Engineer: This site on an ArsC family reductase from Pseudomonadota is rich in lysine and arginine, mixed with small polar side chains. A binder has to compensate for the water those groups lose on burial.

The target sequence is: MTVLLYGIPNCDTVKKARTWLDANGVAYTFHDFKKQGVDEAMLRGWLKHVPLATLLNRKGTTWRTLSDADKARAEQEAGAIALMQQSPSLIKRPVLAHDGKVMVGFSADQYAGQF

The starting antibody Fv is: VH: EVQLVESGGGLVQPGGSLRLSCAASGFELSFYEMNWVRQAPGKGLEWVGEILSFDVDFTTHYAESVKGRFTISRDDSKNSLYLQMNSLKTEDTAVYYCARLRYDDQDEADPNYLEQPWGQGTTVTVSS VL: DIVMTQTPLSLSVTPGQPASISCKSSQSLVDSDGDDELNWVLQKPGQSPQRLIYEASNRDSGVPDRFSGSGSGTDFTLKISRVEAEDVGVYYCMQTLKYVTFGQGTKLEIK

This is the structural model for those sequences.
Amino acid sequence: MTVLLYGIPNCDTVKKARTWLDANGVAYTFHDFKKQGVDEAMLRGWLKHVPLATLLNRKGTTWRTLSDADKARAEQEAGAIALMQQSPSLIKRPVLAHDGKVMVGFSADQYAGQF
Amino acid sequence: EVQLVESGGGLVQPGGSLRLSCAASGFELSFYEMNWVRQAPGKGLEWVGEILSFDVDFTTHYAESVKGRFTISRDDSKNSLYLQMNSLKTEDTAVYYCARLRYDDQDEADPNYLEQPWGQGTTVTVSS
Amino acid sequence: DIVMTQTPLSLSVTPGQPASISCKSSQSLVDSDGDDELNWVLQKPGQSPQRLIYEASNRDSGVPDRFSGSGSGTDFTLKISRVEAEDVGVYYCMQTLKYVTFGQGTKLEIK
């Protein structure tokens, strides 16, 4: 079963997730948003499993610096997807995809329940 | 546990310069907005400025009272924040704090993401 | 700039009695998630500031339940139901919606 972890490698939460996976013997492939990019199919795939409000970071610096017009576009899924492709830091991280399930963020208890 | 420790305060003449340091531990500084806040003797808290996260290329903003004279910078290899203060005035006399005043939803799973650490402060005295 | 106005600027309270501090902002503090970006911060004598309340009404971990925050939009209140000697210090409201702005502070003393 393939385990995919997505994010930005030096983020505190991503490091905690990688540390947990390593300590528990879980092999995974890491996808770096900044280096490898984010495409529409990836985002739409995750949104089948989690709500937009769970995936889109509206409390972070990138969101706060957006124009009012861009913030309004994010009220619709298509606009939010376009913004997250342009600015991957709008995607809450890490995203864990495993066995047809998607988790956003890191929780040791939730990860333990998954594996 | 998250901690912030300021240093570099001291006595300086008007027109002089001083550099304050803020060493962070327990979190990666570059992923957070960081702030300098000061407090003049017997006065309230005054925001000095911010440096935003790497997500927006560490953009800085300053209070009008210090704009053009103060510069916030950082050194990721030391997980440290700096405040360069130039053209100092007697009204810049204060205790200077570094603080993480905001949290970010991307850190919801981190047990420390809601914390608002303040340093213990470093005193700057600008006097003839 | 968002201006924060606190009243009163000074309180003298008998131990065991309630205290109330008002904070008004020059514009709404509601963010895109519908949360008020209003914090209450206490600075005890000789100490660094510490947050008591975030998002207008949520107590930080370890803050006694005699502290409560209320309000929304532009009008906010911090209440202490029974003031204790350890509550002395200066209370600030602080907005984090656009940059950071503090109220003037309210000095709480025991009489």

Analyst: All structures and binding changes here come from a computational model of the interface, not from measurement. H: and L: mark the binder's heavy and light chains, and target residues have no prefix. Numbering is sequential along each chain.

Engineer: Is the H:E28S+H:E33Q+H:D104Q variant worth pursuing for binding?

Analyst: No, it is predicted to bind far worse than the start, which remains the current lead. In the start, H:E28 forms a salt bridge with K15, H:E33 pairs with R64 and hydrogen-bonds to T61, and H:D104 hydrogen-bonds to N57. The variant has no reliable pose. Removing acids from a basic site plausibly hurts, but no single substitution can be blamed.

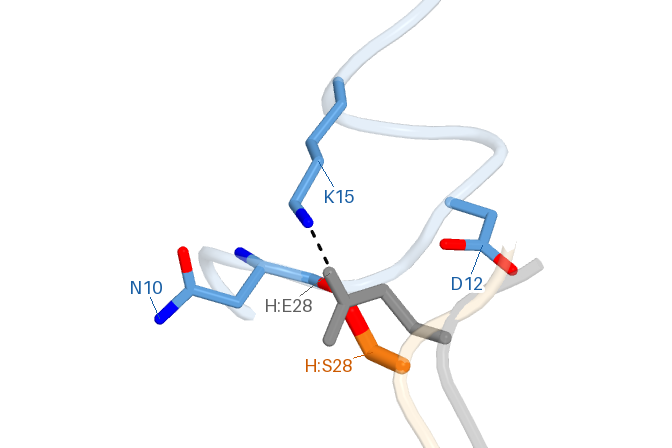
H:E28S is shown with N10, D12 and K15, with the old side chain gray, the new one orange and target residues blue. Each close-up shows one of several predicted models, with close polar atoms joined by dashes; the text follows the consensus of the predictions, so the two can differ.

Engineer: Does H:F31K make the binder bind the target better?

Analyst: No, predicted binding stays about the same, so H:F31 stays. Its ring lies against I8, N10, C11 and R93, whereas the lysine forms a salt bridge with D12. The new charge pair may roughly offset the lost packing.

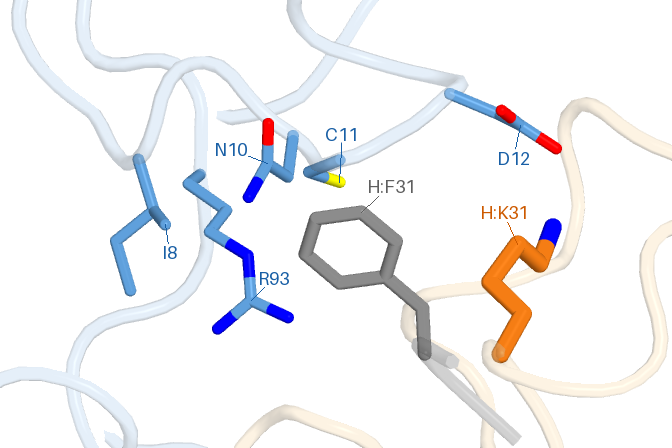
H:F31K is shown with I8, N10, C11, D12 and R93.

Engineer: Does H:F27M reduce the binder's affinity?

Analyst: No, it raises predicted affinity greatly and gives us a new lead. Either side chain only grazes D12, so direct contact doesn't explain the gain. The effect may be indirect: in CDR-H3, H:D105 and H:Q106 gain hydrogen bonds to the backbones of R58 and R93 respectively, although L:S32 loses its hold on W63.

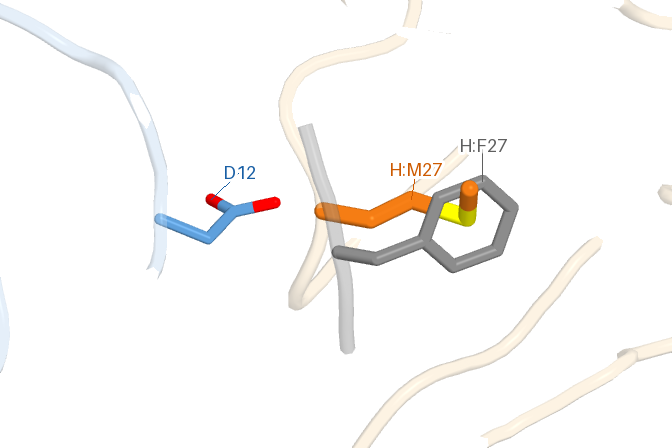
H:F27M is shown with D12.

Engineer: Is H:V56Y+H:D104L+H:A109E worth pursuing?

Analyst: No, modelled binding is far worse, and the lead stands. There, H:V56 rests on T61 and T65, H:D104 hydrogen-bonds to N57, and H:A109 pairs backbone to backbone with F106. Leucine cannot make a side-chain hydrogen bond and tyrosine may crowd the threonines, but the variant's placement is too uncertain to confirm either cause.

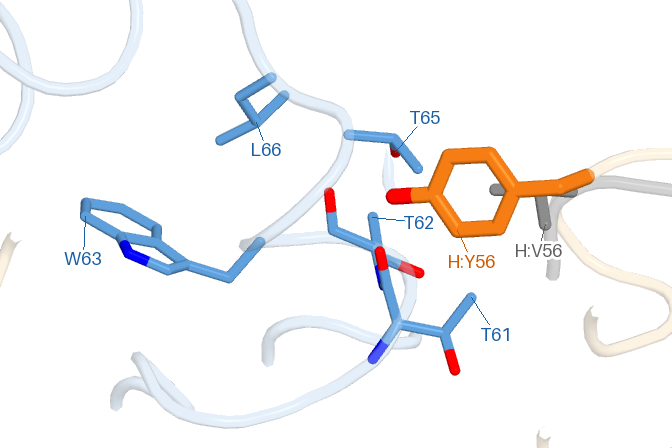
H:V56Y is laid onto the earlier design's pose, with T61, T62 and T65.

Engineer: Does H:E33H+H:L52N+L:D35F improve binding?

Analyst: No, predicted binding falls sharply, and we keep none of it. In the lead, H:E33 pairs with R64, H:L52 sits against T61, and L:D35 pairs with K59. The variant has no dependable pose, though losing acidic partners for R64 and K59 is a likely cost.

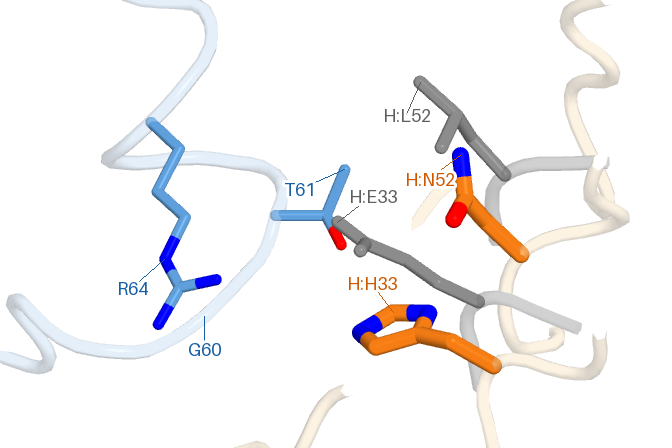
H:E33H+H:L52N is shown with G60, T61 and R64.

Engineer: Does H:D55Y+L:S32D+L:E55Q reduce affinity?

Analyst: Yes, computed affinity drops, so the lead is unchanged. H:Y55 touches I8 and S89 but lacks the aspartate's hydrogen bonds to T62 and S89. L:Q55 gives up a salt bridge with K59. L:D32 bonds to R58, W63 and K71, where serine makes only glancing contact, but that apparently fails to compensate.

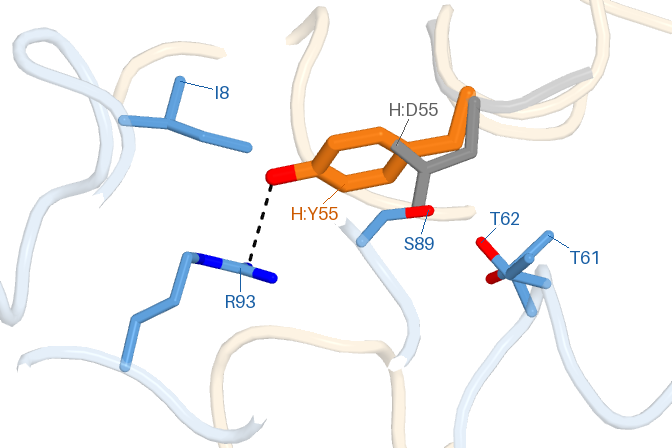
H:D55Y is shown with I8, T62 and S89.

Engineer: Is L:D33E worth pursuing for binding?

Analyst: Yes, it is predicted to bind better and becomes the current lead. This CDR-L1 acid keeps its salt bridge with R58, and now also lies against K59 and W63 and hydrogen-bonds to W63. The extra methylene seems to add reach while preserving the charge.

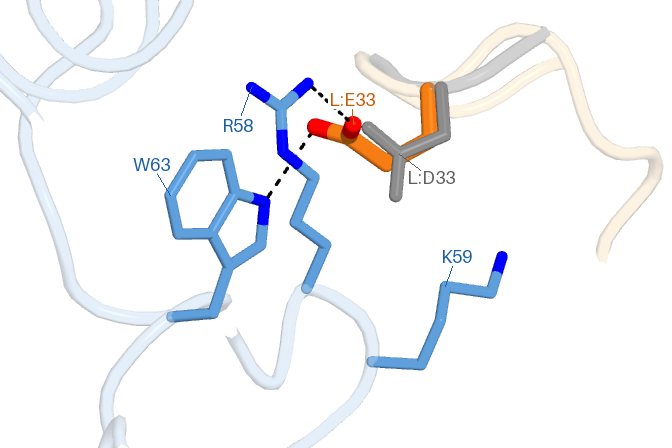
L:D33E is shown with R58, K59 and W63.

Engineer: Does H:D105I make it bind better?

Analyst: No, it binds far worse in the model, so the lead keeps H:D105. That CDR-H3 aspartate pairs with K92 and hydrogen-bonds to the R58 backbone. Isoleucine does neither, retaining only contact with N57 and a backbone bond to K59. Those polar losses probably account for the drop in this background.

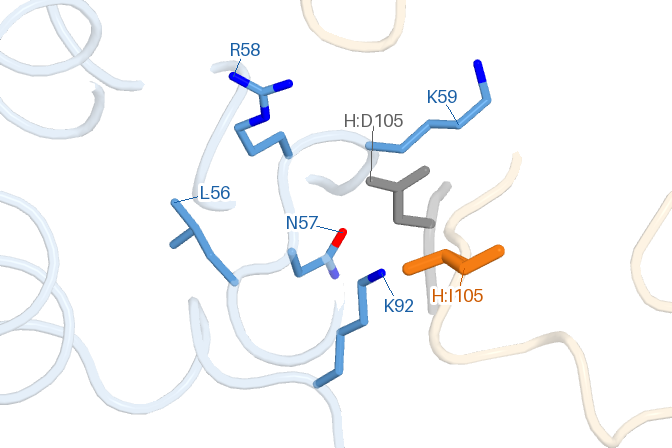
H:D105I is shown with N57, R58, K59 and K92.

Engineer: Does H:S53N lower affinity?

Analyst: Yes, predicted affinity falls a long way, and the lead holds. Serine at this CDR-H2 position scarcely reaches T61, while asparagine touches it and hydrogen-bonds to it, so the local contacts don't explain the result. The cost may lie elsewhere: H:E28 and H:Y32 lose contacts with D12, H:Y103 loses its backbone bond to R64, and H:D110 comes near the like-charged D12.

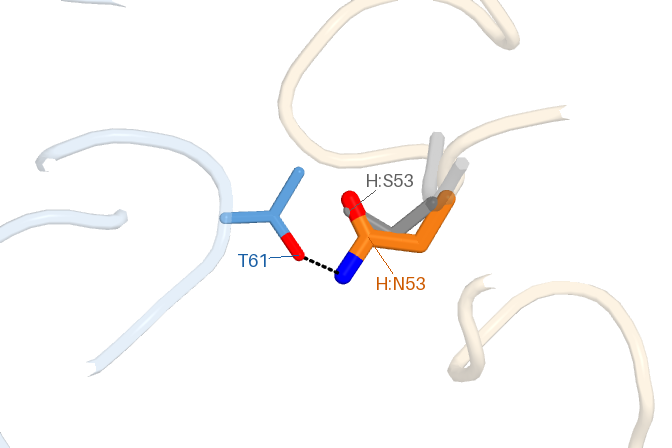
H:S53N is shown with T61.

Engineer: Is H:M27Y+H:Q106W+L:E33Q worth taking further?

Analyst: No, it is expected to bind far worse and is set aside. H:Y27, like the methionine, only brushes D12. H:W106 lies against C11 and R93 but loses glutamine's hydrogen bond to the R93 backbone. L:Q33 loses the R58 salt bridge and the W63 hydrogen bond. Added bulk seems a poor exchange for these polar contacts, though this round cannot separate the causes.

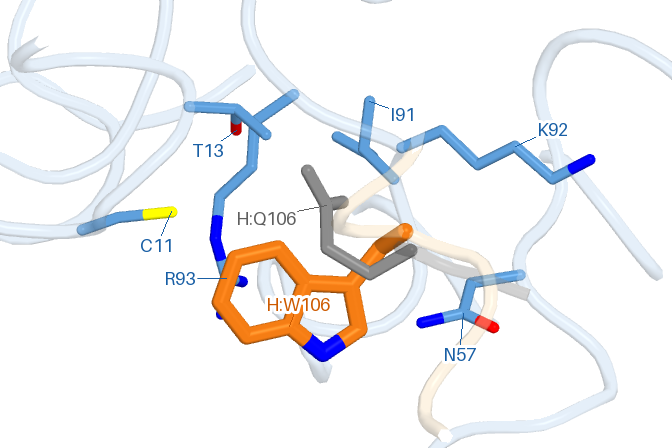
H:Q106W is shown with C11, T13, K92 and R93.

Engineer: Does H:D55Q+H:V56L+L:E55Y strengthen binding?

Analyst: No, predicted binding is much weaker, and the lead stays. Its H:D55 hydrogen-bonds to T62 and S89, H:V56 fits against T61 and T65, and L:E55 pairs with K59. The model cannot place the variant with confidence, so lost negative charge is only a possible explanation.

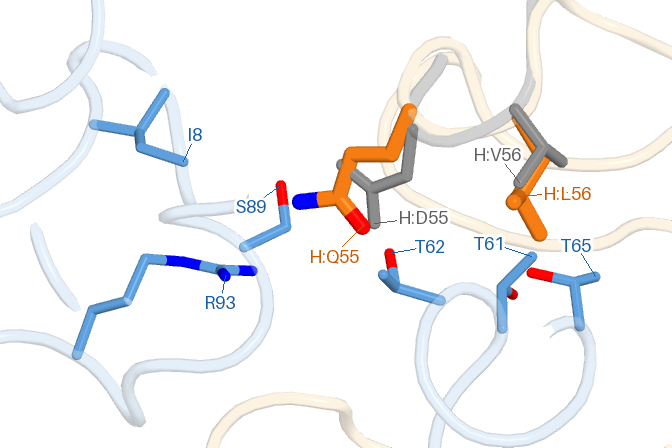
H:D55Q+H:V56L is laid onto the earlier design's pose, with T61, T62, T65 and S89.

Engineer: Does H:M27F+H:F31N+H:S53N reduce affinity?

Analyst: No, it raises computed affinity, and all three substitutions enter the lead. In CDR-H1, H:N31 replaces aromatic packing with hydrogen bonds to the N10 and D12 backbones, while H:F27 makes no lasting target contact. H:N53 bonds to T61, H:F54 picks up N10 and C11, and H:D55 pairs with R93. H:N53 hurts on its own and H:F27 trails methionine in the earlier comparison, so H:N31 or the combination probably makes the difference.

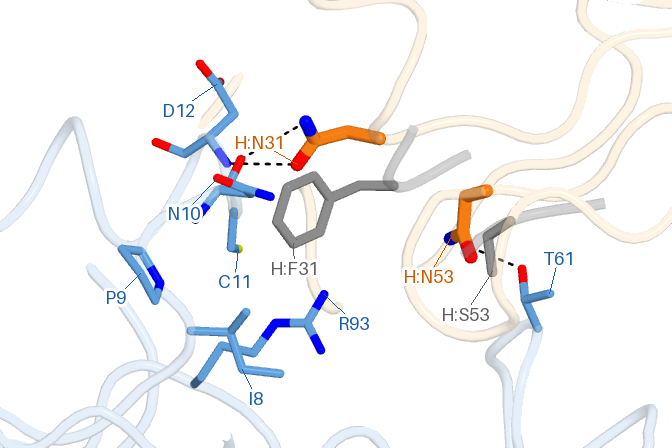
H:F31N+H:S53N is shown with N10, C11, D12 and T61.

Engineer: Is L:S32D worth pursuing by itself?

Analyst: No, it is predicted to bind worse, so L:S32 stays. Aspartate keeps serine's bonds to R58 and W63 and adds a salt bridge with K71, while H:R102 loses its packing against R64. The contacts don't clearly explain the decline. Another charge in an already acidic loop may carry a repulsion or desolvation cost.

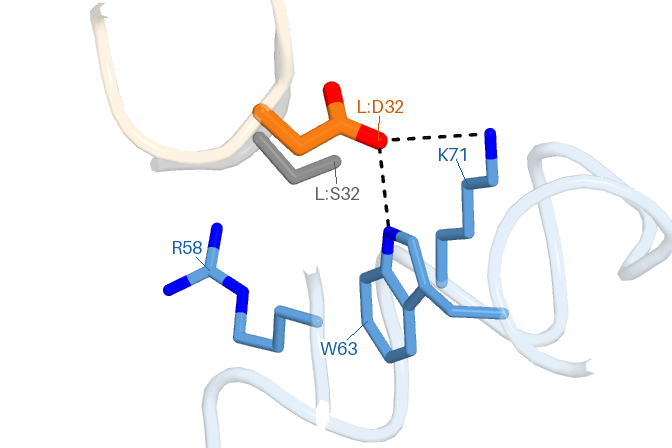
L:S32D is shown with R58, W63 and K71.

Engineer: Does H:E33Y+L:S32Y+L:E33Q improve binding?

Analyst: No, modelled binding is far worse, and the lead is retained. The substitutions remove the acids that pair with R64 and R58, and put a large ring where L:S32 sits against W63. Either change could hurt, but there is no trustworthy pose to inspect.

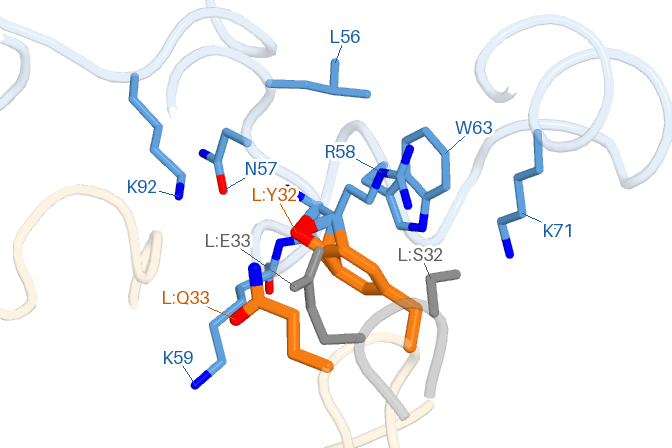
L:S32Y+L:E33Q is shown with R58, K59, W63 and K71.

Engineer: Does H:N31Q+H:D105I+H:D107N reduce affinity?

Analyst: No, predicted affinity rises, and this becomes the current lead. H:Q31 keeps the bonds to the N10 and D12 backbones and adds contact with C11. H:N107, like the aspartate, hardly meets T13. H:I105 rests on K59 and bonds to it backbone to backbone. In the preceding lead H:D105 has no stable contact, which may be why isoleucine is tolerated here yet costly when it displaces a K92 salt bridge. No one substitution can take the credit.

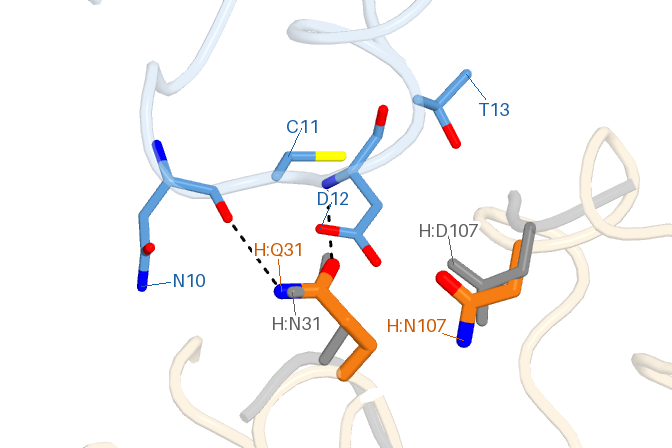
H:N31Q+H:D107N is shown with N10, C11, D12 and T13.

Engineer: Which design ranks highest overall?

Analyst: That one, which is predicted to bind far better than the start, with a confidently modelled interface. It differs from the start by H:F31Q+H:S53N+H:D105I+H:D107N+L:D33E.

Its sequence is: VH: EVQLVESGGGLVQPGGSLRLSCAASGFELSQYEMNWVRQAPGKGLEWVGEILNFDVDFTTHYAESVKGRFTISRDDSKNSLYLQMNSLKTEDTAVYYCARLRYDIQNEADPNYLEQPWGQGTTVTVSS VL: DIVMTQTPLSLSVTPGQPASISCKSSQSLVDSEGDDELNWVLQKPGQSPQRLIYEASNRDSGVPDRFSGSGSGTDFTLKISRVEAEDVGVYYCMQTLKYVTFGQGTKLEIK

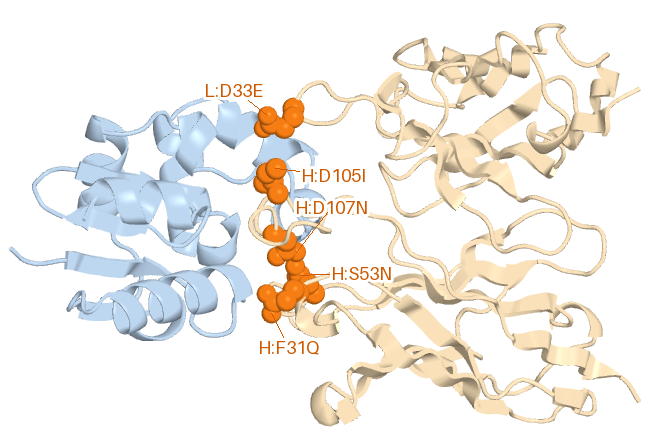
The whole final complex shows the target in pale blue and the binder in pale orange, with side chains that differ from the start as orange spheres.

Engineer: What does this target want from a binder?

Analyst: The predictions favor well-placed acids: L:D31, L:D35, L:E37 and L:E55 around K59, H:E33 at R64, H:D55 at R93, and L:E33, in preference to the shorter aspartate, at R58. They also favor polar side chains that reach the target's backbone, as H:Q31, H:D104 and H:Q106 do. Nonpolar contact comes from H:F54 against I8, N10 and C11, from H:L52 and H:V56 against T61, and from H:Y103 against K59. Small, neutral L:S32 suits the spot beside W63.

H:N53 and H:I105 depend on context, since each is harmful alone and appears in a better design only alongside other substitutions. The predictions argue against stripping acids that hold salt bridges, and against adding one merely because a lysine is near. Variants that put large aromatics in place of hydrogen-bonding residues also fare poorly, though that evidence comes only from combined substitutions.